The target was a transposase from Lactobacillus, possibly a single domain of it.

Target sequence: MPTRLKKDIINYFKRFPITVRNKVKTVTMDLNYYYDIMAKELFPNAQVILDRFHIVQMLNRSFNSCRIQEMKKHKKGSWEYNLLKYYWKLYLKPFDDLEKVKPCYQSRLKDTLTQEQIVADGLSLNNELENTYNLMQDISKALKDRDTKKLRSLI

Starting binder sequence: NKGKEEKQEVFDKFLEILKDNGINENDEFYKRIQELRAEVAKSKSPTEQIKIAIAALLEMEELLFGQ

Predicted complex (target, then binder):
């Protein structure tokens, strides 16, 4: 046993039927969803909760695949290409975290734009890209909020 | 792309969880999850693939949590 159980922690947990059979150790590295759920549910079902984090990773990679496919349709150095290549992190940010008011000069676009405008321009290039973005944003928020009713409505 | 393979991995993990809970390929729920996995594999729409994966997650949680 590695250093995982200090004397006090070991004694405390000896009184429980191991809550998630060491699956706690697997999830701890992906903190936000796991802490809130694990505090309430100490059952073998923790593995399903871990898969919510995999779903978030899947959402991001599904969008990135769409973005890259659209990017490749455009000539390197074009406005469309630059929107999709060099601003990829903005598309993965929660929409509410995008700067919406104060524009900044973007040398790669030769334009003065907010982060929201950059994302909107990129999404306008392809309907599937925009639909995937909106679904990704809505599902990610519903997962973070633990809103099962919202999740059901999005599918 | 790797995105499609990762969706298959999510379903494979769901099937593994079912087996760990005594639900195997003879069970109608296991067959249901296998059907959703096949639907994802046939789909060419990223949004459809995402929706199928979320549907599977919700069905797994309903089964395991008794909702």
């Amino acid at each position: 046993m590695p250093t995982r159980l200090k004397k006090d922690i070991i004694n405390y947990f000896k009184r429980f039927p191991i809550t998630v059979r060491n699956k706690v150790k697997t999830v701890t590295m992906d903190l936000n969803y796991y802490y809130d759920i694990m505090a309430k549910e100490l059952f073998p079902n923790a593995q399903v909760i871990l898969d919510r984090f995999h779903i978030v990773q899947m959402l991001n990679r599904s969008f990135n695949s769409c973005r890259i496919q659209e990017m490749k349709k455009h000539k390197k150095g074009s406005w469309e290409y630059n929107l999709l290549k060099y601003y990829w992190k903005l598309y993965l940010k929660p929409f509410d975290d995008l700067e919406k008011v104060k524009p900044c000069y973007q040398s790669r676009l030769k334009d003065t734009l907010t982060q929201e405008q950059i994302v909107a321009d990129g999404l306008s290039l392809n309907n599937e890209l925009e639909n995937t973005y909106n679904l990704m944003q809505d599902i990610s928020k519903a997962l973070k909020d633990r809103d099962t009713k919202k999740l059901r409505s999005l599918i | 792309n790797k995105g499609k393979e990762e969706k298959q991995e999510v379903f494979d993990k769901f099937l593994e969880i079912l087996k760990d809970n005594g639900i195997n390929e003879n069970d109608e729920f296991y067959k249901r999850i296998q059907e959703l996995r096949a639907e994802v594999a046939k789909s060419k729409s990223p949004t459809e693939q995402i929706k199928i994966a979320i549907a599977a997650l919700l069905e797994m949680e309903e089964l395991l949590f008794g909702q």

Every structure and binding effect described here was inferred by computation, and none was observed in an experiment.

The first step changed lysine 51 to tryptophan and leucine 57 to methionine, both in the binder's third helix. Lys51 had rested against the target's Leu135 and Ile155, and Leu57 against its Arg52 and Ile55. The variant came out behind the starting design in the prediction. It could not be placed reliably on the target, so neither a bulky ring at 51 nor a flexible chain at 57 could be singled out as the cause.

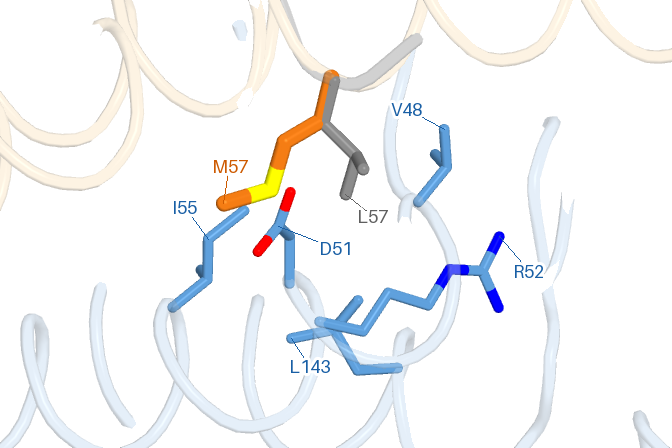
Leucine 57 to methionine, overlaid on the earlier pose near the target's Arg52 and Ile55, with the old side chain gray, the new one orange and target residues blue. These views use one predicted model apiece and draw its polar contacts as dashes; a bond that most other predictions lack is treated as absent in the text.

Next came isoleucine 17 to leucine and leucine 58 to glutamate. Ile17, in the first helix, had grazed the target's Asp51, while Leu58 lay against its Leu151 and Arg152. The predicted effect was negative, and the binding position became uncertain. Putting a charge beside the target's Leu151 may have cost more than nearby Arg152 could repay.

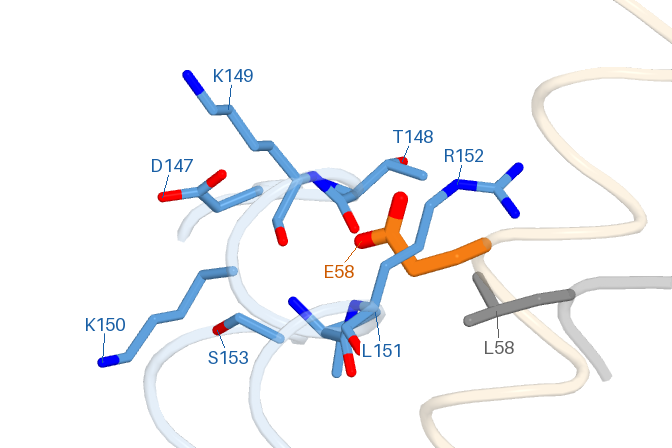
Leucine 58 to glutamate, overlaid on the earlier pose beside the target's Leu151 and Arg152.

The third step combined serine 45 to leucine with lysine 51 to asparagine. Ser45, in a loop, had brushed the target's Glu128, and Lys51 lay along its Leu135 and Ile155. This pair was predicted to be deleterious, with no dependable model of the complex. Asparagine lacks lysine's long hydrocarbon stem and might cover those nonpolar residues poorly, though the loop change could also have mattered.

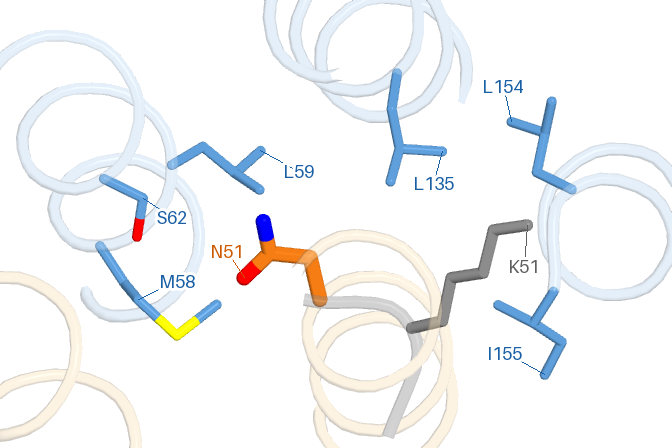
Lysine 51 to asparagine, overlaid on the earlier pose near the target's Leu135 and Ile155.

Then leucine 57 went to phenylalanine and glutamate 62 to lysine. Leu57 had sat against the target's Arg52 and Ile55, and Glu62 had only skimmed its Arg152. The design came out far ahead in the prediction and became the current lead. The binder shifted, and Phe57 reached the target's Leu50 and Leu143 as well as Arg52 and Ile55, while Lys62 made no lasting contact. The ring probably filled a largely nonpolar site better, although the two changes were not separated.

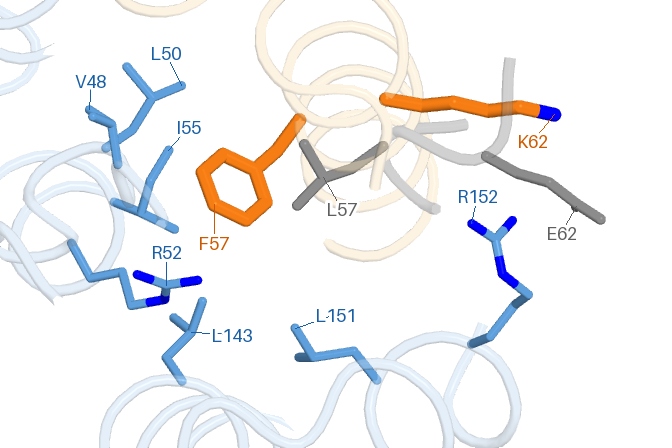
Leucine 57 to phenylalanine and glutamate 62 to lysine, with the target's Leu50, Arg52, Ile55, Leu143 and Arg152.

The fifth step made a single change, isoleucine 17 to phenylalanine. In the current lead, Ile17 lightly touched the target's Leu31. The predicted effect was strongly negative. No trustworthy placement emerged to explain it, but a ring may have been too large for this spot at the edge of the interface.

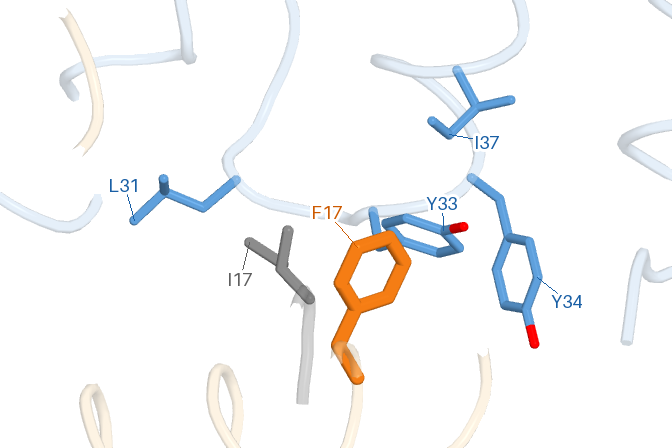
Isoleucine 17 to phenylalanine, overlaid on the earlier pose near the target's Leu31, Tyr33 and Tyr34.

Isoleucine 50 to methionine followed, at a third-helix position that had pressed against the target's Leu59, Ser62 and Leu135. This change was predicted to be beneficial and was carried forward. Met50 kept those neighbours and added the target's Phe63, Thr132 and Met136, suggesting that a long, unbranched chain reached further into the pocket. As the binder resettled, its Lys7 traded a hydrogen bond with the target's Ser62 for one with Ser65, and its Glu6 and Lys7 made new contacts with the target's Arg61.

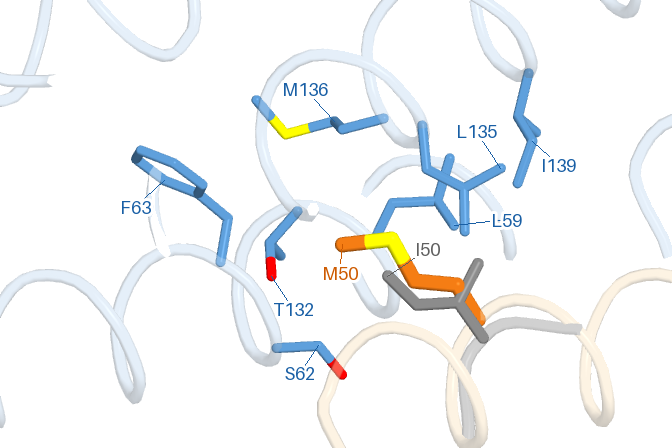
Isoleucine 50 to methionine among the target's Leu59, Ser62, Phe63, Thr132, Leu135 and Met136.

The seventh step paired valine 10 to threonine with threonine 47 to valine. Val10 had nestled against the target's His54, Ile55 and Met58, and Thr47 against its Thr132 and Leu135. The variant fell far behind the current lead in the prediction, and its placement was unreliable. Both swaps roughly preserve shape, so adding a hydroxyl at one site or removing it at the other was a likelier cause than size.

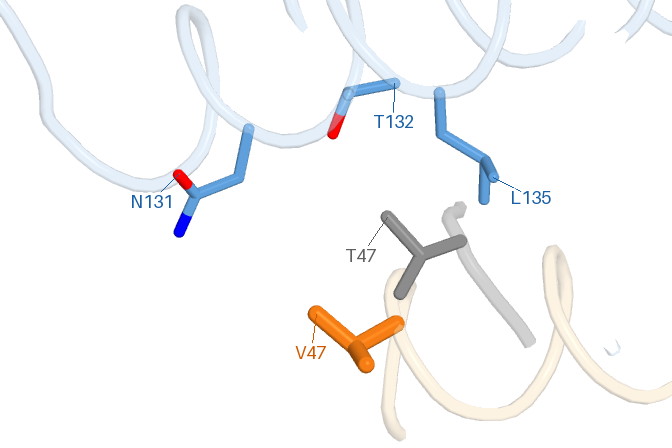
Threonine 47 to valine, overlaid on the earlier pose beside the target's Asn131, Thr132 and Leu135.

After that came glycine 3 to proline and asparagine 21 to tyrosine, first-helix positions with no persistent target contact. The pair was predicted to be neutral, and the current lead stayed. Pro3 remained uninvolved, while Tyr21 formed a hydrogen bond to the target's Asp36. An exposed bond like this competes with water and may add little.

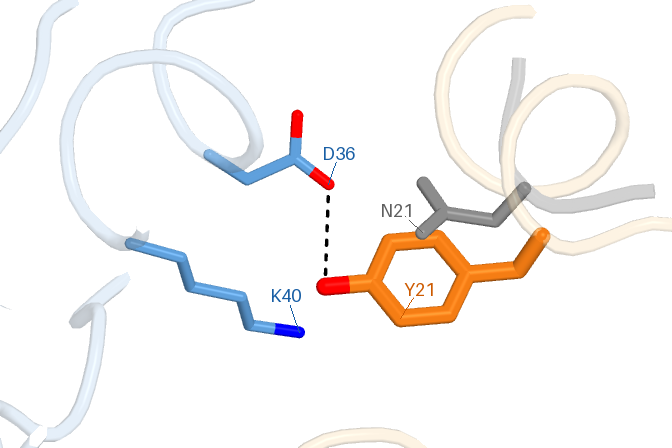
Asparagine 21 to tyrosine with the target's Asp36 and Lys40.

In the ninth step, valine 40 went to isoleucine and alanine 55 to leucine. Val40, in the second helix, had grazed the target's Met58, and Ala55 its Ile155. The predicted effect was negative. Ile40 stayed marginal and Leu55 leaned more fully on the target's Ile155, but the binder's Glu6 and Lys7 lost the contacts gained with Met50. The added bulk may have nudged the first helix out of place.

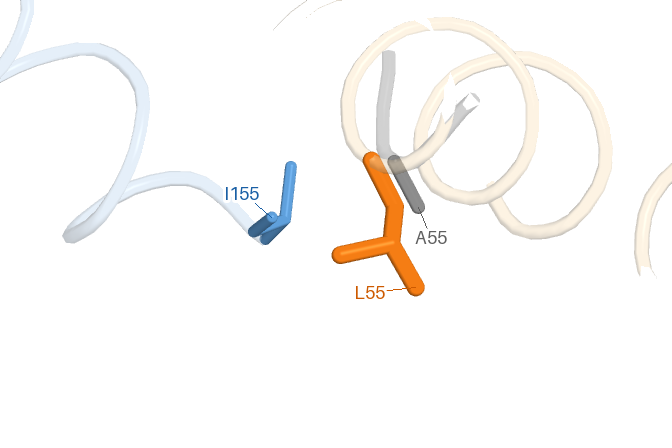
Alanine 55 to leucine beside the target's Ile155.

Next were phenylalanine 14 to tyrosine and proline 46 to leucine. Phe14 had contacted the target's Leu31 and Ile55, while Pro46, at the start of the third helix, fitted against its Ser62, Cys66, Glu128 and Thr132. The pair was predicted to be strongly deleterious. Tyr14 kept only the target's Leu31, Leu46 kept only its Cys66, and the same Glu6 and Lys7 contacts disappeared. A hydroxyl may have suited the nonpolar patch poorly, and leucine may have failed to mimic proline's compact ring.

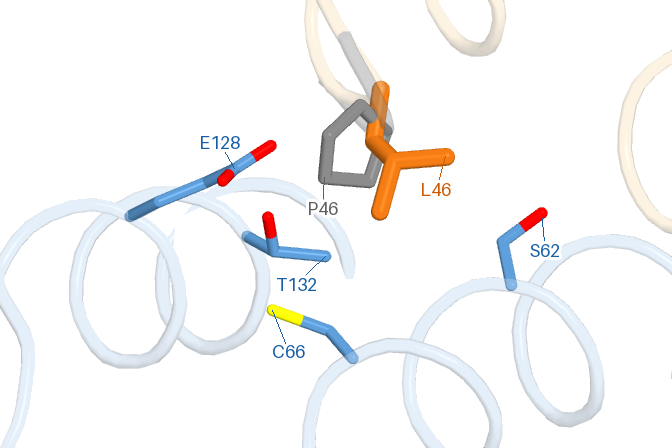
Proline 46 to leucine with the target's Ser62, Cys66, Glu128 and Thr132.

The eleventh step changed aspartate 20 to glutamate and methionine 50 to isoleucine. Asp20 had no regular partner on the target, whereas Met50 occupied the pocket extending to the target's Phe63 and Met136. The design came out far behind in the prediction. Glu20 was equally uninvolved, and Ile50 gave up the target's Phe63, Thr132 and Met136. This mirrored the sixth step and pointed to methionine's reach as the likely explanation.

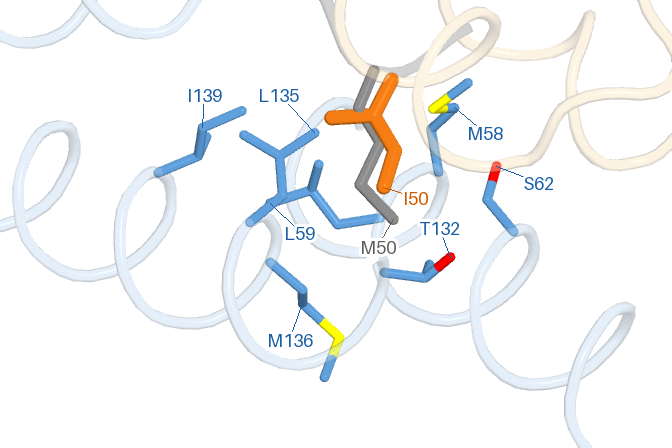
Methionine 50 to isoleucine near the target's Leu59, Thr132, Leu135 and Met136.

Lysine 51 to arginine then accompanied glutamate 61 to aspartate. Lys51 still lay on the target's Leu135 and Ile155, and Glu61 on its Leu50. The predicted effect was negative. Arg51 kept both neighbours and added a hydrogen bond to the backbone of the target's Leu154, but the shorter Asp61 hardly reached the target's Leu50, and the binder's Pro46 lost the target's Glu128. The lost packing may have outweighed the new bond.

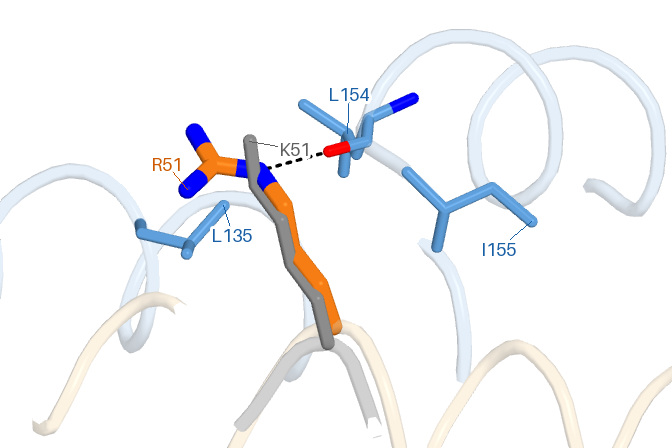
Lysine 51 to arginine with the target's Leu135, Leu154 and Ile155.

The thirteenth step took glutamate 9 to arginine and methionine 50 to phenylalanine. Glu9 had formed a salt bridge with the target's Arg61, and Met50 filled the pocket around its Leu59 and Phe63. This variant came out behind in the prediction. Arg9 lost the bridge and settled on the target's His54. Phe50 gained the target's Met58 and Ile139 but lost Phe63, and the binder shifted. Like charges near the target's Arg61, a rigid ring in the pocket, or both could have been responsible.

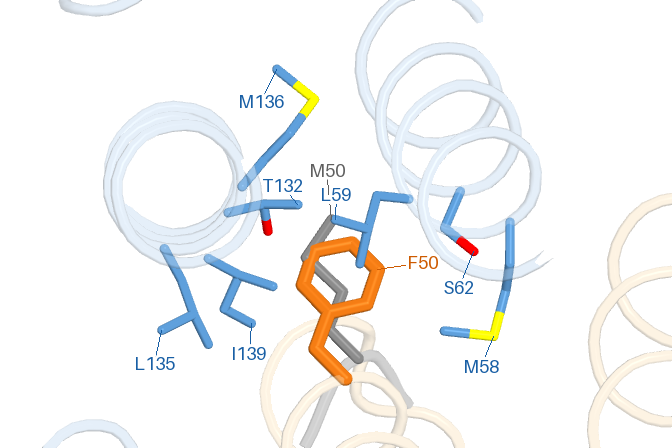
Methionine 50 to phenylalanine among the target's Met58, Leu59, Leu135, Met136 and Ile139.

Then came glutamine 8 to leucine and valine 10 to threonine. Gln8 had no consistent target contact, and Val10 rested on the target's His54, Ile55 and Met58. The predicted effect was positive, and both changes entered the current lead. Leu8 stayed off the target, and Thr10 only brushed its Ile55 and Met58. The binder moved, bringing its Lys2, Phe14 and Thr47 against the target's Gln69, Leu50 and Asn131, respectively, while Lys7 lost some packing. That reseating may have helped, but the contacts gave no clear reason. The tolerance of Thr10 here cast suspicion on Val47 in the seventh step.

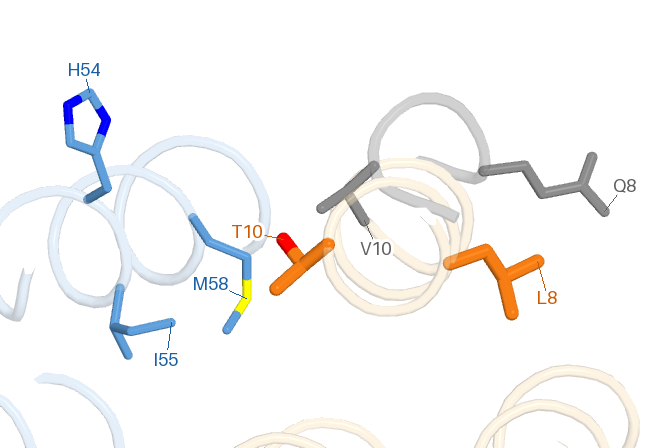
Valine 10 to threonine and glutamine 8 to leucine, with the target's His54, Ile55 and Met58.

The fifteenth step combined threonine 10 to valine with phenylalanine 57 to tyrosine. Thr10 had skimmed the target's Ile55 and Met58, and Phe57 sat against its Leu50, Arg52 and Ile55. The pair was predicted to be deleterious. Val10 regained its earlier packing, and Tyr57 reached the target's Leu143 and hydrogen-bonded to its Arg52, while the binder's Lys2 and Thr47 lost their recent gains. The local contacts did not explain the decline, which may have reflected that reseating or the cost of burying a hydroxyl.

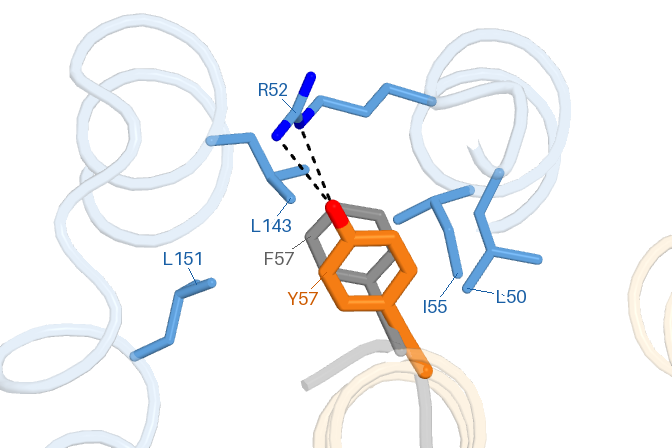
Phenylalanine 57 to tyrosine with the target's Leu50, Arg52, Ile55 and Leu143.

Next, lysine 44 went to aspartate and lysine 62 to glutamate. Lys44, in a loop, had grazed the target's Glu128, and Lys62 had no stable contact. The design came out ahead in the prediction, and both changes were kept. Asp44 only brushed the target's Glu128, and Glu62 its Arg152, so direct contacts explained little. A more negative binder may have suited this positively charged target. The return to Glu62 also suggested that Phe57 had driven the gain in the fourth step.

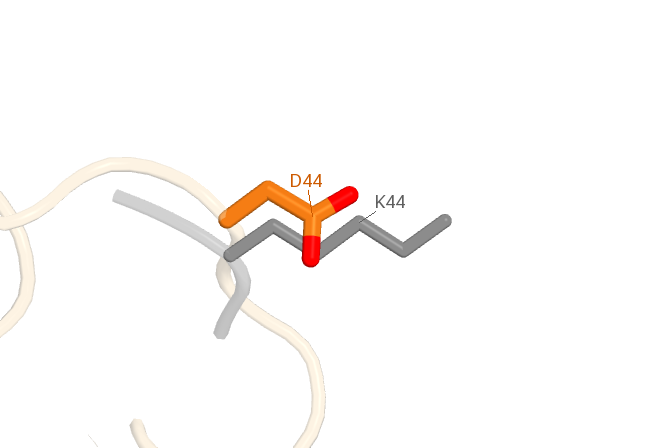
Lysine 44 to aspartate, with no target residue close enough to be drawn.

That design was the best overall, with a confidently modelled interface, and it came out far ahead of the start in the prediction. It retained Leu8, Thr10, Asp44, Met50 and Phe57.

Final binder sequence: NKGKEEKLETFDKFLEILKDNGINENDEFYKRIQELRAEVAKSDSPTEQMKIAIAAFLEMEELLFGQ

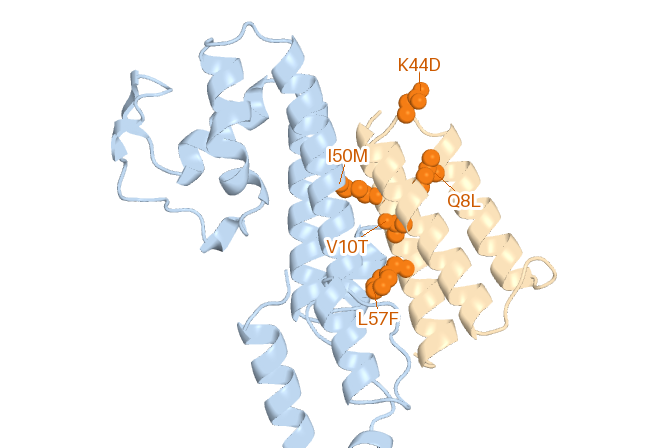
The whole final complex, with the target pale blue, the binder pale orange and side chains that differ from the start as orange spheres.

Taken together, the predictions favored an interface built on the binder's third helix. The clearest preference was for long, flexible methionine at 50, against the target's Leu59, Thr132 and Leu135. Phenylalanine was favored at 57, among the target's Leu50, Arg52, Ile55 and Leu143. Around them, the best design kept compact Pro46, small polar Thr47, the long stem of Lys51, and nonpolar Ile54 and Leu58, covering the target from Cys66 and Glu128 across to Ile139, Leu151 and Ile155. The first helix added Phe14 and Ile17 against the target's Leu50 and a small residue at 10 against its Met58. The binder's Glu6 and Glu61 formed salt bridges with the target's Arg61 and Arg52, respectively.

The predictions disfavored phenylalanine at binder position 17 and isoleucine at 50. Less certainly, because the changes came in pairs, they argued against replacing Pro46, Thr47 or Lys51, charging position 58, shortening Glu61, placing arginine at 9, enlarging 55, using phenylalanine at 50, or using tyrosine at 14 or 57. Overall, they favored well-fitted nonpolar side chains flanked by acidic ones over added bulk or extra hydrogen bonds at the rim.